# Editing a minibinder against the N-terminal domain of DjlA

The target is a co-chaperone DjlA N-terminal domain-containing protein from Pseudomonadota, possibly just one domain of it.

Target sequence: MKGSFGGFDSAEVAVLQLTFDLACRELGITPSDEEARARIAKAVISLAKAGQFDPDSLTLHAISRFRDYDGERLQ

Starting design: SFLKSRATFLMYIVRFDLEEAADNGELDEKTESELMEIFKKVEKKGKEVVEATSEEEAEKAYEEFEDYYEQFSSKLDSALEEAAEEAENQ

Folding the sequences together gives this model.
């Protein structure tokens, strides 16, 4: 197991990077859209720092945060 | 590939950790400048991982990327520990 990565162990980083990739794919974010990618990454990292590491929950919450900011869906 | 996805995400962690520490007033100007220099190396090597055209090239770039990542992480951890100690002693 690799050492710490910003307060996350290697298994935790793997969950976060998978979540980031899945969320970007689900949202249709292209690699060239650096701002959108950074927003998704920040959402994933913030949720994890708050204690959320369930991959399905992380993915859903990260997507929800991104869509709420864009005003894509109201209730 | 796995290495490209991992390097990409680790670069985000480094960026946000630096931003957060700076925003919280946990870094003096010298320390922030030194961390920025290492961050630039992390990004340069991370881009080399992402742009690699073979698995062998990606693996070599990733070893160098990880070295700079560890340098950044170690220096930031030390700075945050020092800031926390100062807050307790004030």
């Amino acid at each position: 197991m690799k050492g710490s990565f910003g307060g996350f162990d290697s298994a935790e980083v793997a969950v976060l990077q998978l979540t980031f990739d899945l969320a970007c794919r689900e949202l249709g974010i292209t690699p060239s859209d650096e701002e959108a990618r950074a927003r998704i990454a920040k959402a994933v990292i913030s949720l994890a720092k708050a204690g959320q590491f369930d991959p399905d929950s992380l993915t859903l919450h990260a997507i929800s945060r991104f869509r709420d900011y864009d005003g894509e869906r109201l209730q | 590939s796995f290495l490209k996805s991992r390097a990409t995400f680790l670069m985000y962690i480094v960026r946000f950790d630096l931003e957060e520490a700076a925003d919280n007033g946990e870094l003096d100007e010298k320390t922030e400048s030194e961390l920025m220099e290492i961050f630039k190396k992390v990004e340069k090597k991370g881009k080399e991982v992402v742009e690699a055209t073979s698995e062998e090239e990606a693996e070599k770039a990733y070893e160098e990327f990880e070295d700079y990542y560890e340098q950044f992480s170690s220096k930031l951890d030390s700075a945050l520990e020092e800031a926390a100690e100062e807050a307790e002693n004030q």

The 90-residue binder meets the target mainly through helix 1. Binder F9, Y12, I13 and F16 cover a largely nonpolar surface that includes target L16, F20, A41 and I45. At one end, binder R6 hydrogen-bonds to target S10, and at the other, binder D17 and E20 form salt bridges with target K49. Binder L10 and, from helix 3, Y69 touch F5 in the target's N-terminal loop.

All structures and outcomes here are model predictions, with no experimental test behind them. Each variant is compared with the parent, the best design so far, and its edits carry forward only if it becomes the new parent.

## Around target K49 and the N-terminal loop

Binder D17H leaves predicted affinity about level, and the parent stays. Histidine gives up the salt bridge to target K49 and lies against target F5, which binder F72 and S73 now reach too. Binder R6 also loses its hydrogen bond to target S10. The gains may simply offset the losses.

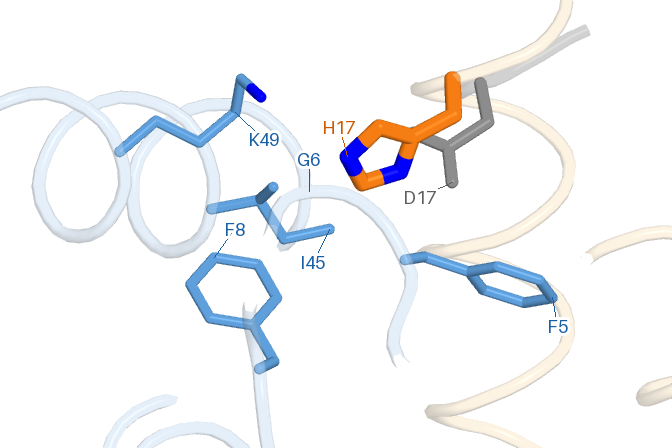
Binder D17H near target F5, I45 and K49, with the old side chain gray, the new one orange and target residues blue. Throughout, dashed lines are the polar contacts of just the one model drawn; the text counts only contacts that most of the models share.

With I13T and Y69Q together, predicted affinity falls. Binder T13 still touches target I45, but Q69 has no lasting contact where tyrosine met target F5. Both edits put more polar side chains opposite hydrophobic ones, a plausible cost that cannot be assigned to either alone.

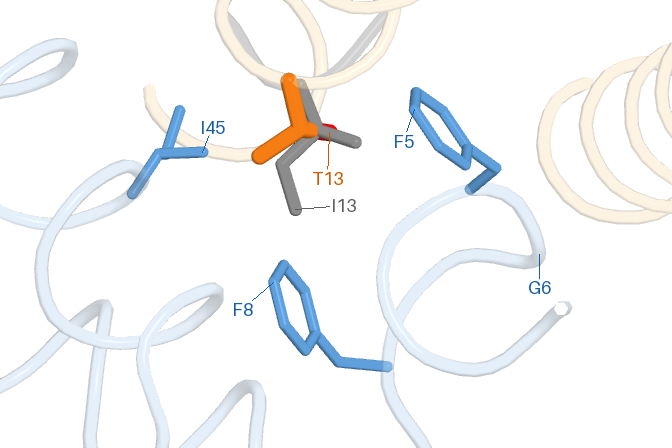
Binder I13T beside target F5, F8 and I45.

## The margins of the interface

S5V is disfavored by the calculation. Binder serine only grazes target Q17 and D21, whereas valine rests against Q17. Binder I13 gains target F8, and binder Y12 loses target R37. The contacts give no clear explanation, though a hydroxyl may suit this polar rim better than a branched hydrocarbon.

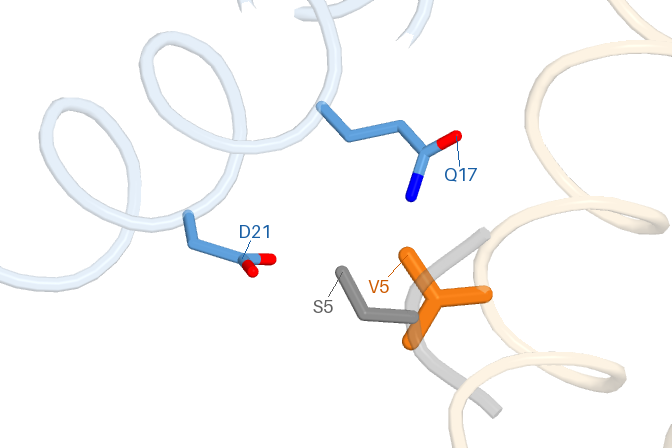
Binder S5V next to target Q17 and D21.

The pair V14A and S33K is predicted to boost binding, and this variant becomes the parent. Neither binder position, in helices 1 and 2 respectively, holds a steady target contact before or after, but binder I13 now reaches target F8. Alanine and lysine generally suit helices better than valine and serine, so the effect may come through the binder's fold. Their separate shares are unknown.

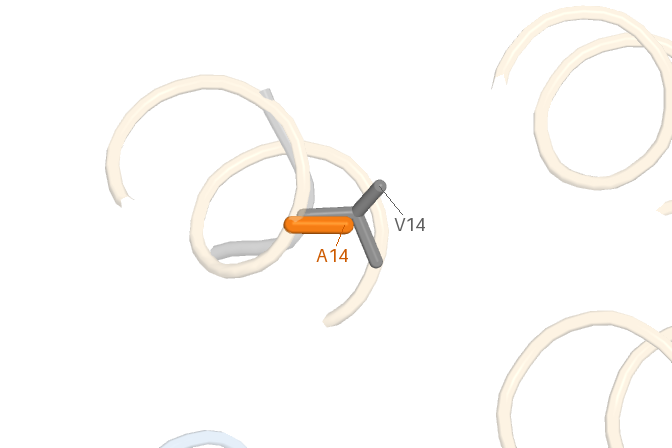
Binder V14A, with no target residue near enough to be drawn.

## The hydrophobic face of helix 1

Predicted affinity falls sharply when I13Y is combined with F16E. In the parent, binder I13 sits against target F8 and I45, and binder F16 spans target A38, A41, K42 and I45. The variant cannot be placed reliably on the target. Extra bulk at 13, a charge on the nonpolar patch at 16, or both could be responsible.

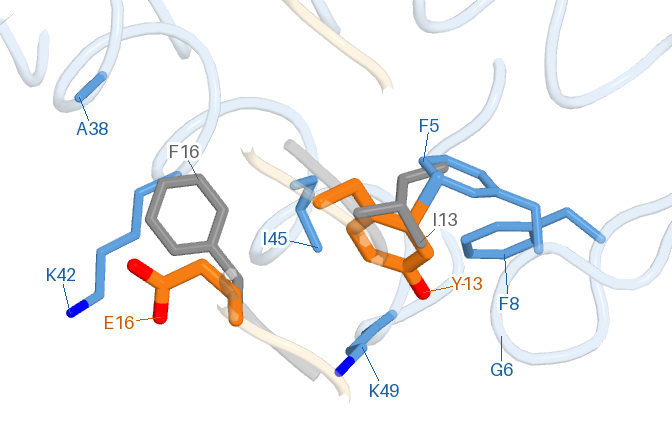
Binder I13Y and F16E among target F8, A38, K42 and I45.

Y12Q is strongly disfavored by the calculation. The binder's tyrosine lies across target F20, R37, A38 and A41, while glutamine keeps only A41. Neighboring contacts go too, including the parent's hydrogen bond from binder S5 to target D21. A flexible amide probably cannot cover this surface as a broad ring does.

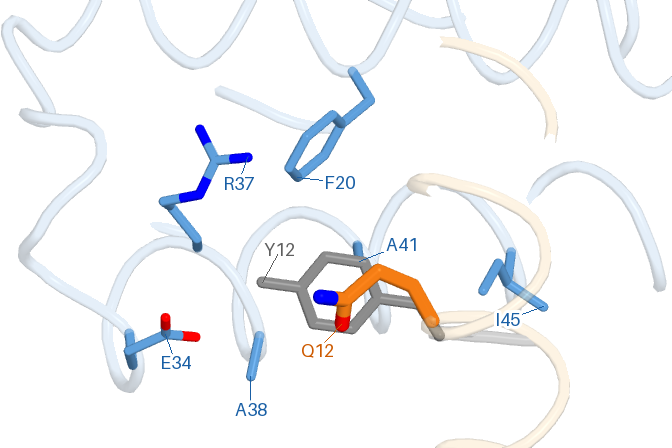
Binder Y12Q facing target F20, R37, A38 and A41.

F9Y is predicted to diminish binding greatly. Binder F9 nestles among target L16, Q17, F20, A41, V44 and I45, and with tyrosine there the model finds no trustworthy arrangement of the complex. The only addition is a hydroxyl, which suggests that this pocket lacks the room or the hydrogen-bond partner for it.

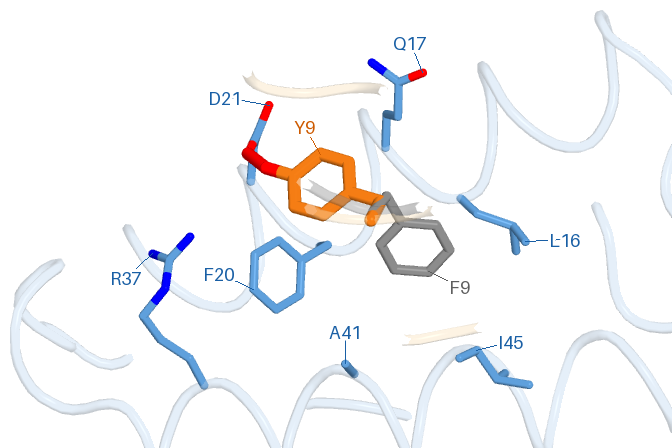
Binder F9Y at the pocket lined by target L16, F20, A41 and I45.

## Contacts with target F5 and I45

Y69L lowers predicted affinity. The leucine in binder helix 3 keeps target F5 and adds M1, and binder I13, A14 and S73 also meet F5. However, binder R6 loses its hydrogen bond to the backbone of target S10, and binder F16 loses target A38. More contact with the loop does not pay off here, perhaps because an aromatic ring is a better partner for F5.

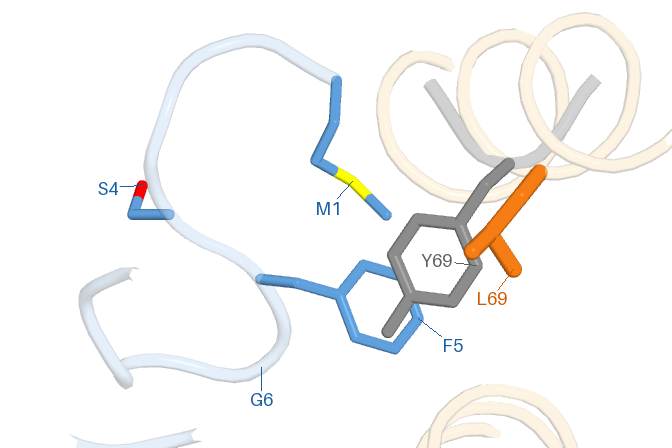
Binder Y69L near target M1, S4 and F5.

The calculation disfavors I13V together with F16L. Binder V13 retains target I45 but not F8, and binder L16 retains target K42 and I45 but not A38 or A41. Binder Y12 gains a hydrogen bond to target E34, while binder F9 loses target A41. Both replacements are hydrophobic but smaller, so reduced coverage is a likely cause, though neither edit is isolated.

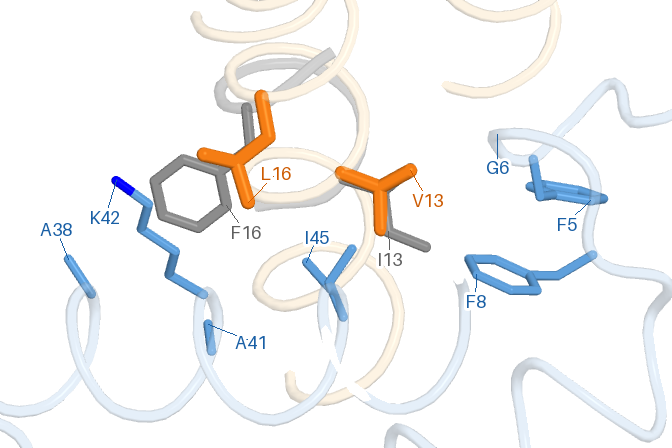
Binder I13V and F16L opposite target F8, A41, K42 and I45.

## The polar patch at target S10 and Q17

For R6I with E20L, predicted affinity falls steeply. In the parent, binder R6 hydrogen-bonds to target Q17 and to both the side chain and backbone of S10, and leans on target V13. Binder E20 pairs with target K49. Neither hydrocarbon replacement can make such polar bonds, and the variant's position on the target is uncertain.

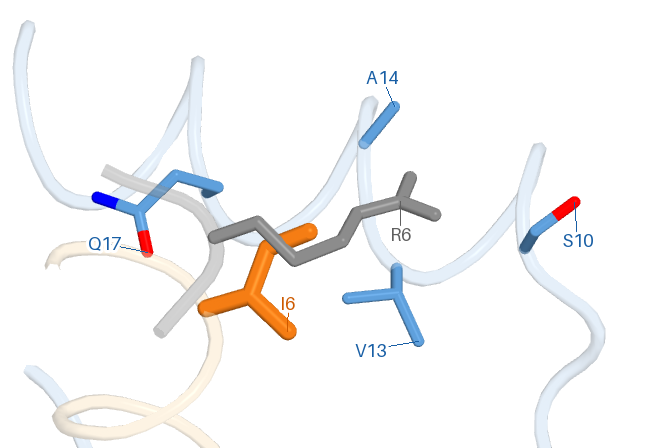
Binder R6I beside target S10, V13 and Q17.

R6T on its own is predicted to diminish binding severely. Threonine still hydrogen-bonds to target Q17 but loses target S10 and V13. Binder L10 also comes away from V13, and the bond from binder S5 to target D21 disappears. Polarity alone seems insufficient without arginine's reach.

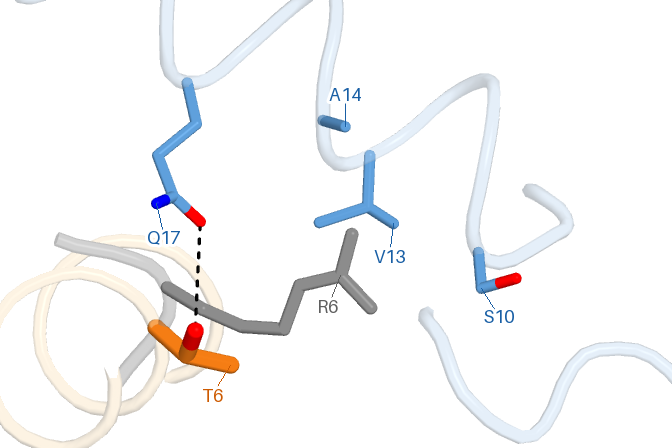
Binder R6T with target S10, V13 and Q17.

Combining R6A with D17L is heavily disfavored by the calculation, and no dependable binding geometry emerges. Alanine cannot supply the binder arginine's hydrogen bonds to target S10 and Q17, nor can leucine form a salt bridge with target K49. Given R6T, the edit at 6 could be enough, leaving the effect of D17L unknown.

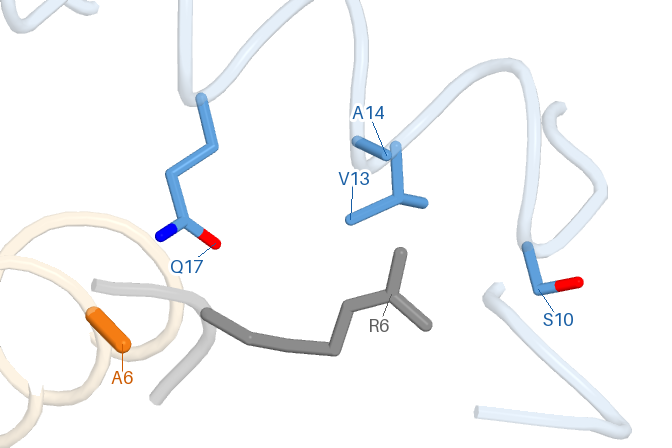
Binder R6A across from target S10, V13, A14 and Q17.

## Along the two target helices

F16K brings a large fall in predicted affinity. It removes the binder ring that covers target A38, A41, K42 and I45, and the model cannot settle on how the variant docks. Lysine probably suits this site poorly because it brings a charge to nonpolar surface, close to the like charge of K42.

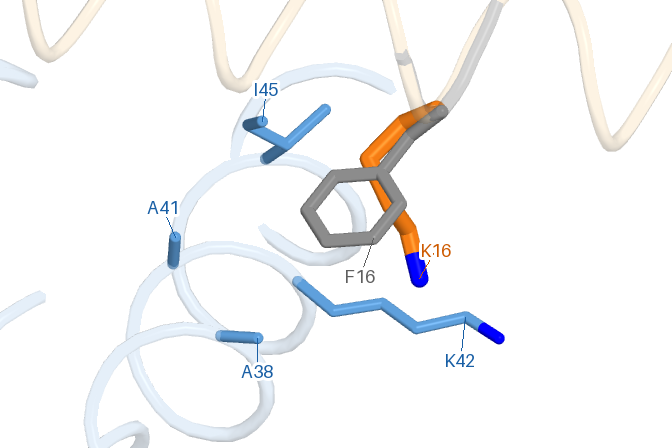
Binder F16K, with the variant laid onto the earlier design's pose, near target A38, A41, K42 and I45.

With F9I, predicted affinity rises, and the variant becomes the parent. Binder I9 keeps target L16, Q17, F20 and I45 while letting go of A41 and V44. Binder R6 loses its backbone bond to target S10, and binder F16 loses target A38. These losses do not explain the gain. Taken with F9Y, the result suggests that the pocket prefers a compact, wholly nonpolar side chain.

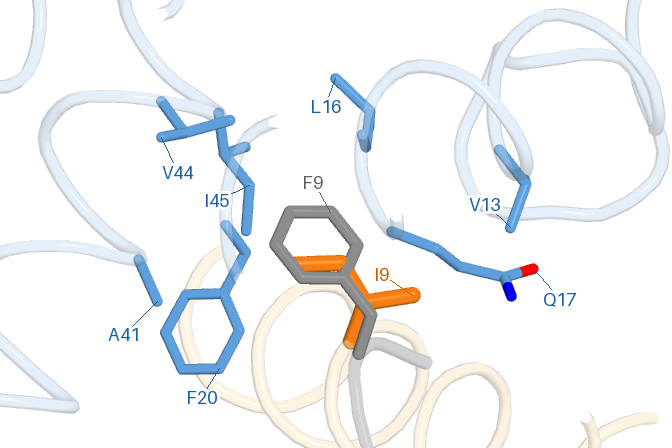
Binder F9I surrounded by target L16, Q17, F20 and I45.

Y12K is predicted to diminish binding. Lysine keeps the binder tyrosine's contacts with target F20 and A41 but misses A38. Binder F16 shifts from target A41 toward S46 and K49, and the salt bridge from binder E20 to K49 breaks. A new backbone hydrogen bond from binder F2 to target Q17 apparently does not compensate.

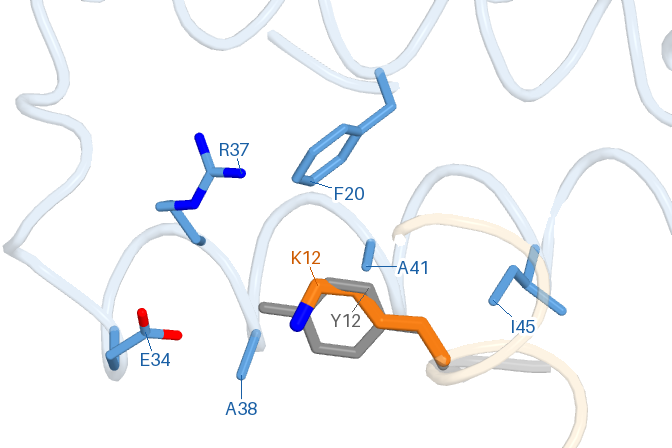
Binder Y12K near target F20, A38 and A41.

Predicted affinity also falls with Y12R. Binder arginine touches target F20, R37 and A41 and forms a salt bridge with target E34, but it loses A38 and sits near the positive charge of R37. Binder F16 shifts as before, and binder E20 again loses target K49. Alongside Y12Q and Y12K, this suggests that the ring's shape matters more than an added polar bond.

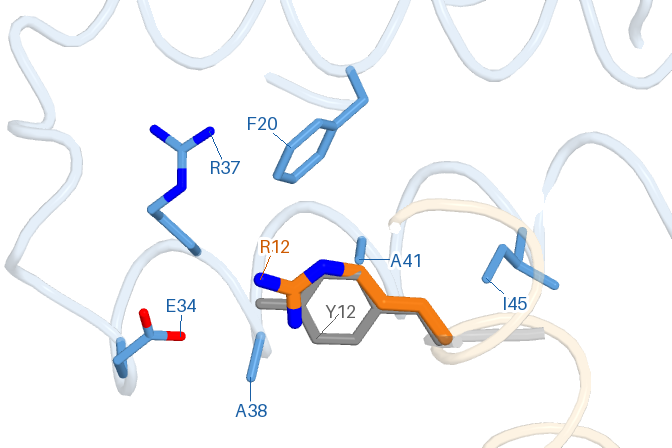
Binder Y12R among target F20, E34, R37 and A41.

R6L is strongly disfavored by the calculation. Binder arginine hydrogen-bonds to target S10 and Q17 and rests along V13 and Q17, whereas leucine only brushes that last pair. Like the other replacements at 6, it apparently lacks the needed combination of length and hydrogen-bond donors.

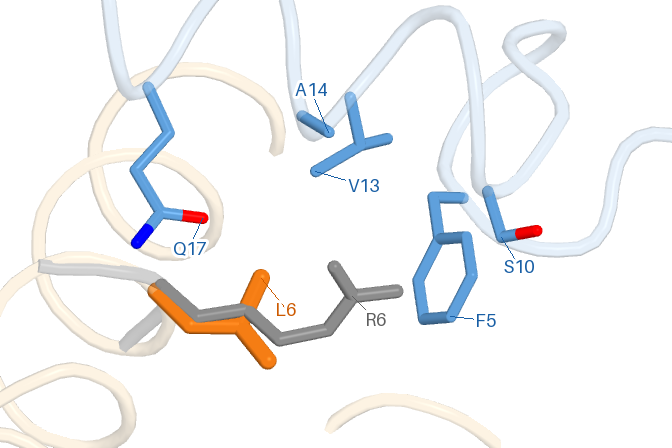
Binder R6L next to target S10, V13 and Q17.

## The resulting design

The best design carries F9I, V14A and S33K. Its predicted affinity is far above that of the start, and its interface is modelled with confidence.

Final design: SFLKSRATILMYIARFDLEEAADNGELDEKTEKELMEIFKKVEKKGKEVVEATSEEEAEKAYEEFEDYYEQFSSKLDSALEEAAEEAENQ

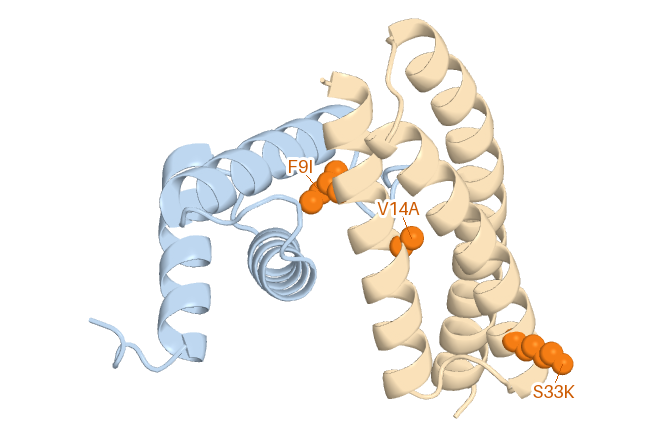
The whole final complex, with the target pale blue, the binder pale orange and side chains that differ from the start as orange spheres.

## What this target wants from a binder

The predictions favor a helix with a hydrophobic face and a long polar anchor. That anchor is arginine at binder position 6, reaching target S10 and Q17; every variant with a shorter side chain there fares far worse. At binder 9, among target L16, F20 and I45, isoleucine is preferred to phenylalanine, and tyrosine is best avoided.

Aromatic rings are favored at binder 12, over target F20, A38 and A41, and at binder 16, over target A41, K42 and I45. The flexible polar or charged replacements tried there all lower predicted affinity. Binder I13 against target F8 and I45 is worth keeping, although it is only ever changed alongside another edit. Tyrosine is preferred to leucine at binder 69, and serine to valine at binder 5.

Binder D17 and E20 complement target K49, but histidine is tolerated at 17, and E20 is never edited alone. Away from the contacts, A14 and K33 are favored as a pair. Throughout, the calculation appears to reward a side chain's fit to its site more than added contacts.